# Designing an antibody against an acidic patch of acyl carrier protein

A glutamate sits on a loop just past the end of a helix in the acyl carrier protein of Treponema pallidum subsp. pallidum, with other acidic residues around it. This patch is the target of the antibody Fv examined here.

Target sequence: MDELFLRMRALVAEKLEVEEASITLDSSFRGDLGADSLDTYELVYAIEEEMGITIPDEKANEFETVRDAYEFIKSKVT

Starting antibody: VH: QVQLVQSGAEVKKPGASVKVSCKAFGYTFTGHRMHWVRQAPGQGLEWVGWINPETGATNYAQKFQGRVTMTRDTSISTAYMELSRLRSDDTAVYYCARWVRGIRALDIWGQGTMVTVSS VL: DIQMTQSPSSVSASVGDRVTIACRASESVENYLNWYQQRPGKAPQLLIYAASSLQSGVPSRFSGSGSGTDFTLTINSLQPEDFATYYCQQRRYFPTTFGGGTKLEIK

The two are predicted to dock like this:
């Protein structure tokens, strides 16, 4: 499995308190993973800290699925 | 006043199902996950799972996967837990408890619903 | 699953005593640890969250400490209403798990 995805999945699982193995690229943050609006702040902050990147607020607001976040992060670390 | 009020005690036979309700008062029901925790007589606390009332998303402890279903009705601020294929070791008090994201803890608990499974 | 081991399983103490209760996690849970009090016949009540933060309305004689794997709940100057069972809960790893409880009894 892709190392970046596994790192991101671990952060998502920790911050949303969901089962890590249940998270896929097609998982929706709200519908599948139960995220609320405040979870976005904590998750984005954790990703920025873990990956050493900056995620603009307007871009973070566009993330609906794990794939959306993964593709953005991948574009910043490669 | 913030409180959670649960349905009354149930006596069931092995193989049956039970559905426990938990009605929320005094806060925005959809703003907080609802957890379910059970306690067998004389035993400790055992986590069953949670539901996000806003979205309907659920996560269950593996032990209950396939036997538990958590639902909610947002129009009456009520969460439900249904446990099927009951057996004697499901005898316990079942609690609903409000999860607060800011503290990540269960701050308000229902009074508990005793479910007794016996032949 | 993360195992949470509480010790002792029971303790006898007198009003006015200082009591400590330990909770050990099978691997680090950082500060993602909560403490609950359950009086006989009642639902649990939250005491401490994030290892050391006192929940609103909880008397200051209660305190929590520790991080990683080793945590302590301390009750200073025990009161009659403190005779209850105490549970720790980790919430770092799915599934969230509770300790087995420590029963505090009147001597």
């Amino acid at each position: 499995m892709d190392e970046l995805f596994l790192r991101m999945r671990a952060l998502v699982a920790e911050k949303l308190e969901v089962e890590e193995a249940s998270i896929t690229l097609d998982s929706s943050f709200r519908g599948d993973l139960g995220a609320d609006s405040l979870d976005t702040y904590e998750l984005v902050y954790a990703i920025e800290e873990e990956m050493g990147i900056t995620i603009p607020d307007e871009k973070a607001n566009e993330f609906e699925t794990v794939r959306d976040a993964y593709e953005f992060i991948k574009s910043k670390v490669t | 006043q913030v409180q959670l009020v649960q349905s009354g005690a149930e006596v069931k036979k092995p193989g049956a199902s039970v559905k426990v309700s938990c009605k929320a008062f005094g806060y925005t029901f959809t703003g907080h996950r609802m957890h379910w925790v059970r306690q067998a007589p004389g035993q400790g606390l055992e986590w069953v799972g949670w539901i996000n009332p806003e979205t309907g998303a659920t996560n269950y402890a593996q032990k209950f996967q396939g036997r538990v279903t958590m639902t909610r009705d947002t129009s009456i601020s009520t969460a439900y837990m249904e446990l099927s294929r009951l057996r004697s070791d499901d005898t316990a008090v079942y609690y609903c408890a409000r999860w607060v994201r800011g503290i990540r803890a269960l701050d308000i608990w229902g009074q508990g619903t005793m479910v007794t499974v016996s032949s | 699953d993360i195992q949470m081991t509480q010790s002792p399983s029971s303790v006898s103490a007198s009003v006015g005593d200082r009591v400590t209760i330990a909770c050990r996690a099978s691997e680090s849970v950082e500060n993602y640890l909560n403490w609950y009090q359950q009086r006989p016949g009642k639902a649990p009540q939250l005491l401490i969250y994030a290892a050391s933060s006192l929940q609103s309305g909880v008397p200051s004689r209660f305190s929590g400490s520790g991080s990683g794997t080793d945590f302590t709940l301390t009750i200073n100057s025990l009161q009659p209403e403190d005779f209850a069972t105490y549970y720790c809960q980790q919430r770092r790893y799915f599934p969230t798990t509770f300790g087995g409880g420590t029963k505090l009894e009147i001597k």

Residues are numbered sequentially along each chain, not by an antibody scheme. All structures and binding outcomes are computational estimates, and none has been measured.

That glutamate is Glu17. At the start, it forms salt bridges with heavy-chain Arg104 and light-chain Arg91, while heavy-chain Trp50 hydrogen-bonds to its backbone. Each mutant is made from and compared with the current lead, initially the starting antibody.

## Mutant 1

What happens when heavy-chain Glu54Asp is combined with light-chain Tyr32Lys and Arg91His?

Computed binding goes down. In the current lead, Glu54 pairs with target Arg30, Tyr32 hydrogen-bonds to target Glu14 and Lys15, and Arg91 pairs with target Glu17. The mutant cannot be placed reliably on the target, and this result alone cannot apportion the loss among its changes.

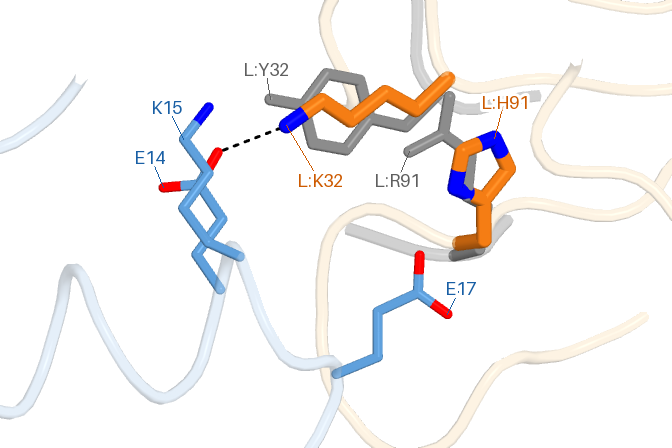
Light-chain Tyr32Lys and Arg91His, with old side chains in gray, new ones in orange, and target Glu14, Lys15 and Glu17 in blue. Dashes in these pictures mark polar contacts in a single prediction; some don't hold up in repeat predictions, and the text doesn't count them.

## Mutant 2

What does light-chain Arg91Tyr do in CDR-L3?

The predicted effect is strongly negative. Arginine lies against target Glu17 and offsets its charge, which a neutral tyrosine cannot do. Losing the salt bridge is a likely cause, though there is no dependable model of the new complex.

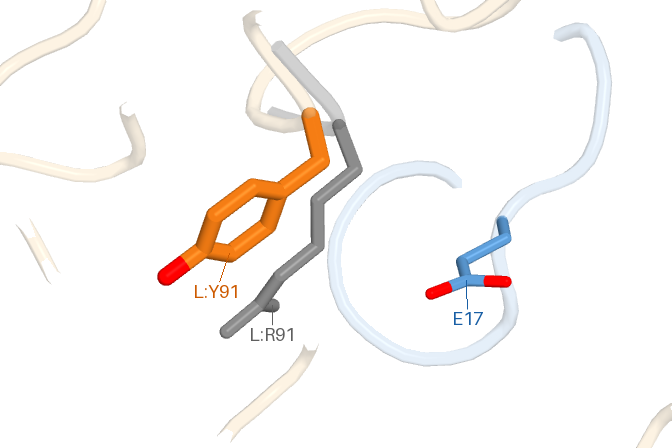
Light-chain Arg91Tyr beside target Glu17.

## Mutant 3

How does heavy-chain Arg104Tyr, in CDR-H3, fare?

Computed binding is about level, and the current lead stays. Arginine's salt bridges to target Glu17 and Glu42 and its hydrogen bond to the Lys15 backbone give way to a tyrosine that rests on Glu42 and hydrogen-bonds to it. Meanwhile, heavy-chain Arg33 gains salt bridges to target Glu17 and Asp39, which may compensate.

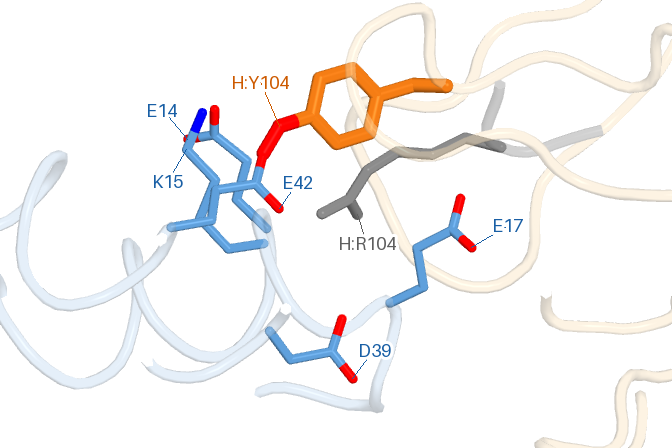
Heavy-chain Arg104Tyr among target Glu14, Lys15, Glu17, Asp39 and Glu42.

## Mutant 4

What follows from heavy-chain Ala57Gln in CDR-H2?

Computed binding goes down sharply. The alanine only grazes target Gly31, Asp32 and Gly34, so there may be too little room for glutamine. That remains an inference, because the mutant's position on the target is uncertain.

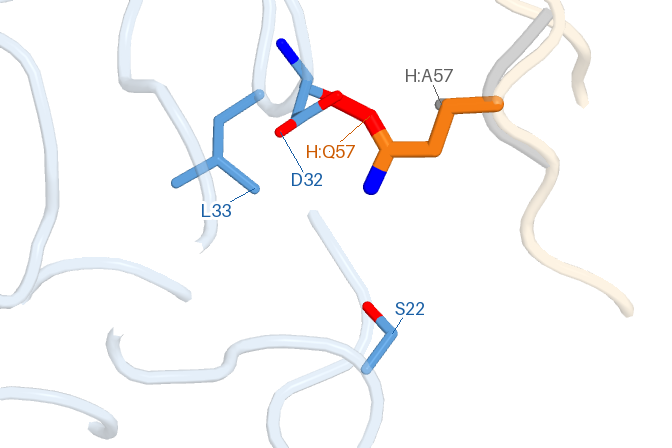
Heavy-chain Ala57Gln with target Ser22, Asp32 and Leu33, the old antibody overlaid on the new pose.

## Mutant 5

What is the effect of heavy-chain Arg33Thr in CDR-H1?

The predicted effect is large and negative. Arginine hydrogen-bonds to the backbone of target Leu16 and brings positive charge to an acidic surface. Short, neutral threonine probably supplies neither the reach nor the attraction, and no trustworthy pose emerges.

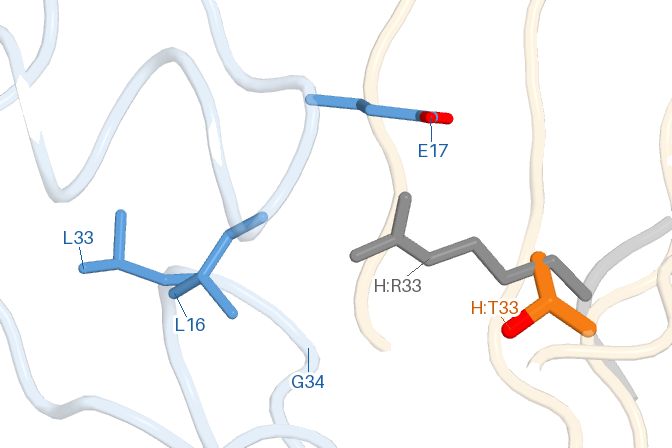
Heavy-chain Arg33Thr with target Leu16, Glu17, Leu33 and Gly34.

## Mutant 6

How does the antibody respond to light-chain Phe94Arg in CDR-L3?

Its computed binding goes far down. The phenylalanine ring lies against target Val18 and Glu19, and a flexible, charged side chain is plausibly a poorer cover for the nonpolar valine. The model is too uncertain to show what arginine touches.

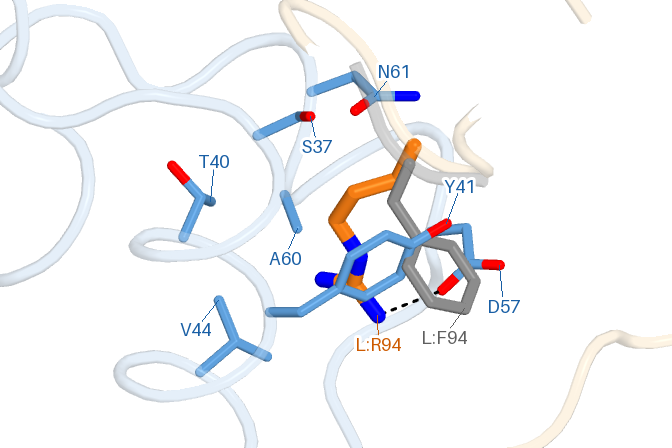
Light-chain Phe94Arg with target residues including Ser37, Thr40, Tyr41 and Val44, the old antibody overlaid on the new pose.

## Mutant 7

What does heavy-chain Ala57His do?

It sends computed binding steeply down, with no reliable placement on the target. Histidine and glutamine differ chemically but are both much larger than alanine, which suggests that size is the problem beside target Gly31, Asp32 and Gly34.

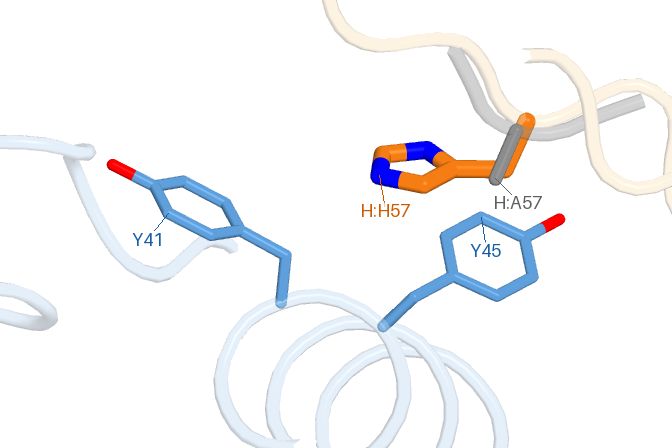
Heavy-chain Ala57His with target Tyr41 and Tyr45, the old antibody overlaid on the new pose.

## Mutant 8

What happens with light-chain Tyr32Lys alone, in CDR-L1?

The predicted effect is negative. Lysine gains a salt bridge to target Glu14, but gives up tyrosine's packing and hydrogen bonds and puts a positive charge near target Lys15. Heavy-chain Trp50 and Asn52 also lose their hydrogen bonds to the target backbone, despite new packing elsewhere. Adjacent acidic and basic residues seem better served by tyrosine, which can bond to both.

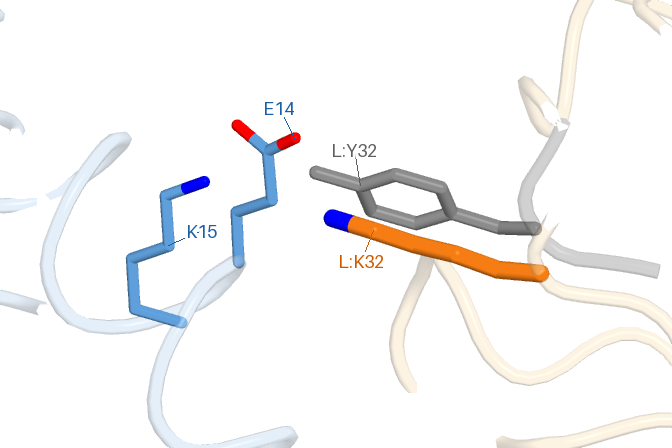
Light-chain Tyr32Lys beside target Glu14 and Lys15.

## Mutant 9

And heavy-chain Glu54Asp alone, in CDR-H2?

Computed binding probably goes down. The shorter acid keeps the salt bridge to target Arg30, so the local contact does not explain a loss. Farther away, some packing is gained, while heavy-chain Arg101 loses its salt bridge to target Asp36. The starting antibody remains the current lead.

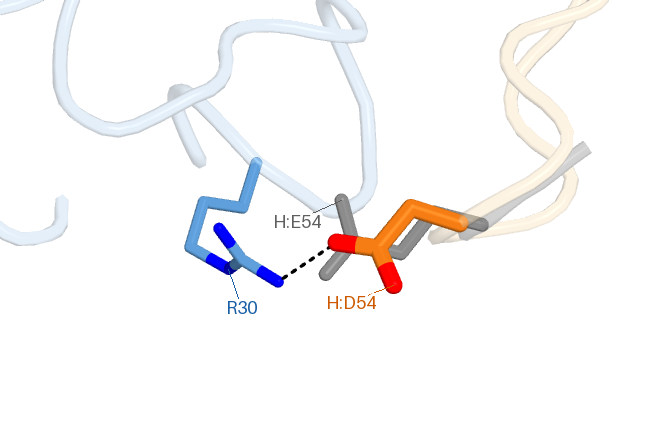
Heavy-chain Glu54Asp beside target Arg30.

## Mutant 10

What comes of heavy-chain Trp99Arg and Gly102Glu together with light-chain Tyr93Phe?

Computed binding goes up greatly, and all three changes enter the current lead. In CDR-H3, Trp99 only brushes target Glu17, whereas Arg99 forms a salt bridge with it. Glu102 settles against target Leu38, where glycine has no lasting contact. Light-chain position 93 makes no steady contact with either ring.

Heavy-chain Arg33 also gains a hydrogen bond to the backbone of target Gly34, and light-chain Arg92 comes to rest on target Glu14. Extra positive charge at Glu17 is an appealing explanation, but no mutant separates these changes.

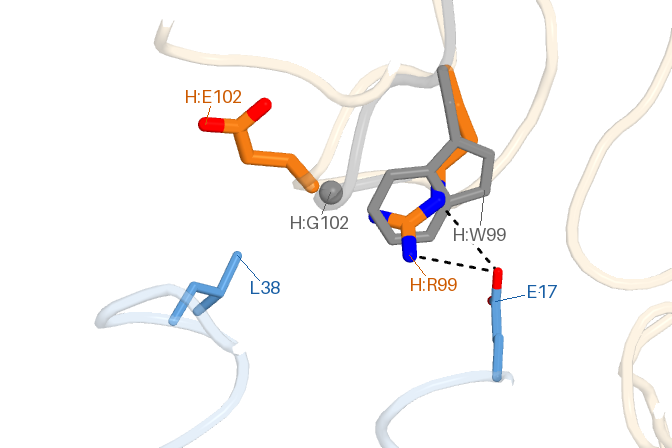
Heavy-chain Trp99Arg and Gly102Glu with target Glu17 and Leu38.

## Mutant 11

How does light-chain Tyr32His compare with the current lead?

Its predicted effect is negative. Histidine only skims target Glu14, losing tyrosine's packing there and its hydrogen bonds to Glu14 and Lys15. Heavy-chain Thr55 also stops packing against target Arg30. The smaller ring apparently lacks the reach of tyrosine and its hydroxyl.

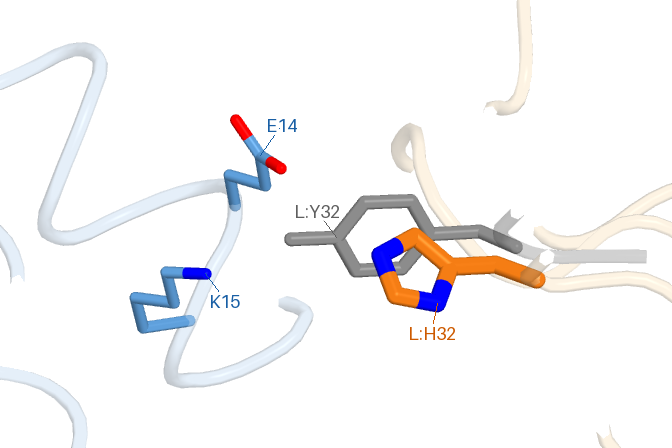
Light-chain Tyr32His with target Glu14 and Lys15.

## Mutant 12

What does heavy-chain Val100Asn do in CDR-H3?

Computed binding goes up, and the change is carried forward. Neither side chain contacts the target consistently. Elsewhere, heavy-chain Arg33 gains a hydrogen bond to the backbone of target Leu33, while heavy-chain Arg101 loses its packing against target Leu38. The benefit may be indirect, perhaps through the shape of the loop.

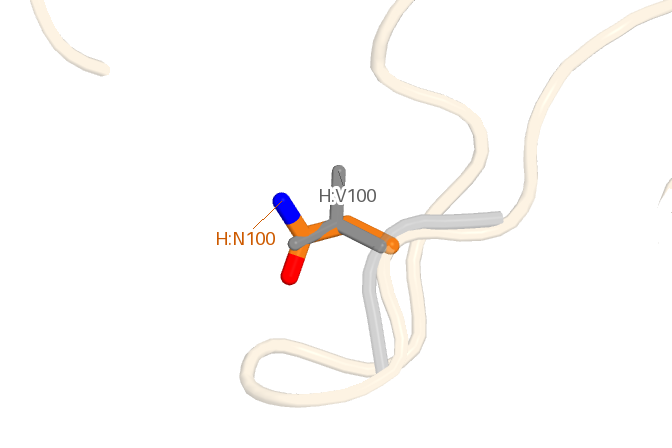
Heavy-chain Val100Asn, with no target residue near enough to draw.

## Mutant 13

What is the result of light-chain Arg91His by itself?

Computed binding goes down. The salt bridge to target Glu17 becomes a hydrogen bond, and heavy-chain Asn59 loses its packing against target Val18. New contacts from heavy-chain Arg101 and Arg104 do not make up the difference. Since histidine is mostly uncharged, this result and the tyrosine mutant both suggest that the position needs a positive charge.

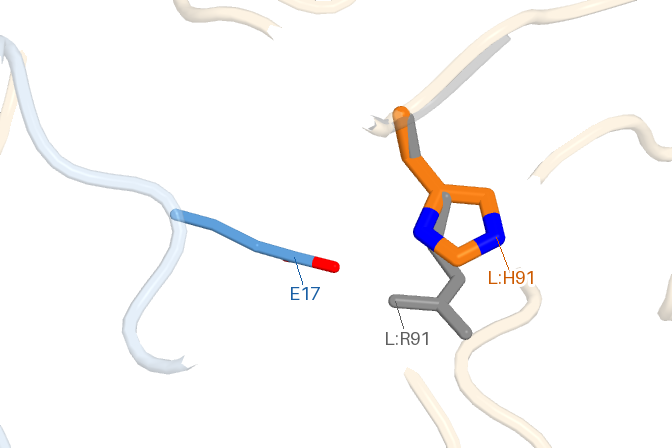
Light-chain Arg91His beside target Glu17.

## Mutant 14

How does heavy-chain Asn52Ser, in CDR-H2, turn out?

The predicted effect is positive, making this mutant the current lead. Asparagine hydrogen-bonds to the backbone of target Gly34, while serine hardly reaches that residue. The contacts do not explain the gain, although a smaller side chain might fit more easily against this target loop.

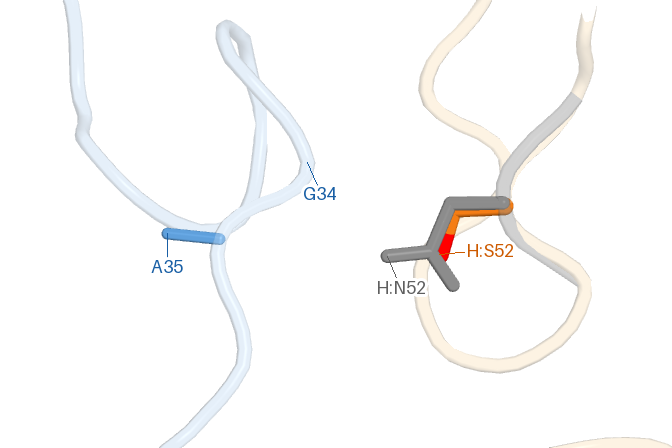
Heavy-chain Asn52Ser with target Gly34 and Ala35.

## Mutant 15

What happens when heavy-chain Glu54Asp joins light-chain Tyr32Asn and Phe94Arg?

Computed binding goes down by a wide margin. Asp54 still pairs with target Arg30. Arg94 lies along target Glu17, Val18 and Glu19 and adds a salt bridge to Glu19, but heavy-chain Asn59 loses its hold on Val18 and Glu19. Asn32 gives up tyrosine's hydrogen bonds to target Glu14 and Lys15, keeping only faint contact with Glu14. Any of the changes could contribute, and the added charge pairing does not rescue the combination.

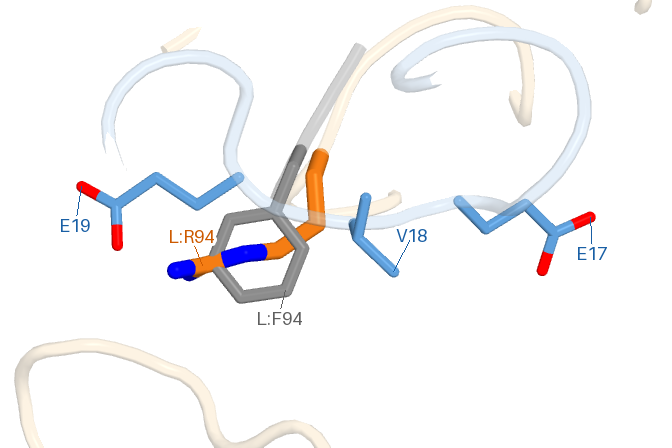
Light-chain Phe94Arg with target Glu17, Val18 and Glu19.

## Mutant 16

What does heavy-chain Arg104Tyr do when made in the current lead?

Here the predicted effect is strongly negative. Arg104 now pairs with target Glu17, Asp39 and Glu42 and hydrogen-bonds to the Lys15 backbone, whereas tyrosine offers only a hydrogen bond to Asp39. Heavy-chain Arg33 and Arg99 pick up salt bridges to target Glu17 and Asp39, respectively, but heavy-chain Asn59 loses its bond to the backbone of target Glu19. The same change is about neutral in the starting antibody, so its cost appears to depend on the surrounding residues.

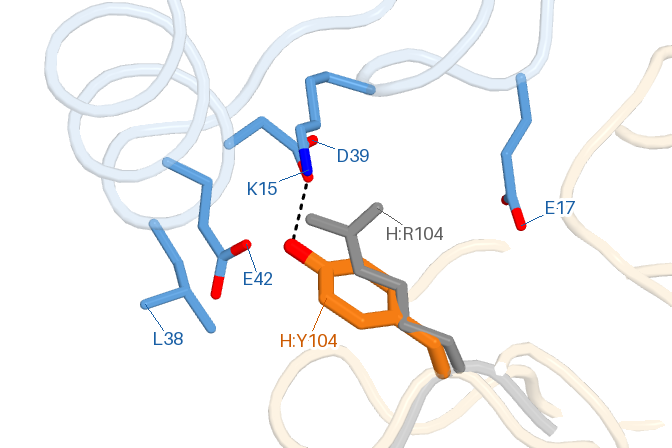
Heavy-chain Arg104Tyr among target Lys15, Glu17, Leu38, Asp39 and Glu42.

## Which design comes out ahead?

Mutant 14 does, with computed binding far above the start. It carries heavy-chain Asn52Ser, Trp99Arg, Val100Asn and Gly102Glu, plus light-chain Tyr93Phe, and its interface is predicted with confidence.

Its sequence: VH: QVQLVQSGAEVKKPGASVKVSCKAFGYTFTGHRMHWVRQAPGQGLEWVGWISPETGATNYAQKFQGRVTMTRDTSISTAYMELSRLRSDDTAVYYCARRNREIRALDIWGQGTMVTVSS VL: DIQMTQSPSSVSASVGDRVTIACRASESVENYLNWYQQRPGKAPQLLIYAASSLQSGVPSRFSGSGSGTDFTLTINSLQPEDFATYYCQQRRFFPTTFGGGTKLEIK

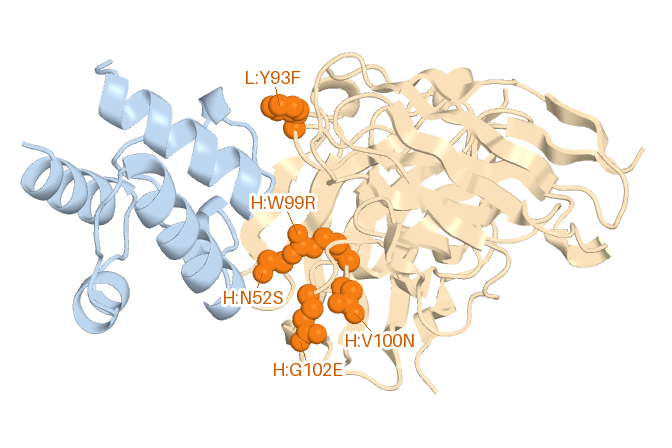
The whole final complex, with the target in pale blue, the antibody in pale orange and side chains that differ from the start as orange spheres.

## What does this target want from a binder?

The predictions favor arginines facing the target's acids. Heavy-chain Arg99 and Arg104 and light-chain Arg91 converge on target Glu17, with Arg104 also reaching target Asp39 and Glu42. Heavy-chain Arg101 pairs with target Asp36, and light-chain Arg92 with target Glu14. The charges reverse at target Arg30, where heavy-chain position 54 probably does better with glutamate than aspartate.

They also favor hydrogen bonds to the target backbone, notably from heavy-chain Arg33 to target Leu16, Leu33 and Gly34, with heavy-chain Trp50, Thr55 and Asn59 adding others. Aromatic rings are preferred at light-chain Tyr32, beside target Glu14 and Lys15, and at light-chain Phe94, over target Val18 and Glu19. In the heavy chain, small side chains suit positions 52 and 57, and asparagine is preferred to valine at 100.

The predictions disfavor bulk at heavy-chain position 57, replacing either of those aromatics, and removing arginine from heavy-chain 33, light-chain 91 or, in the improved antibody, heavy-chain 104. Even on this acidic surface, positive charge must be well placed: computed binding goes down when it comes at the expense of light-chain Tyr32 or Phe94.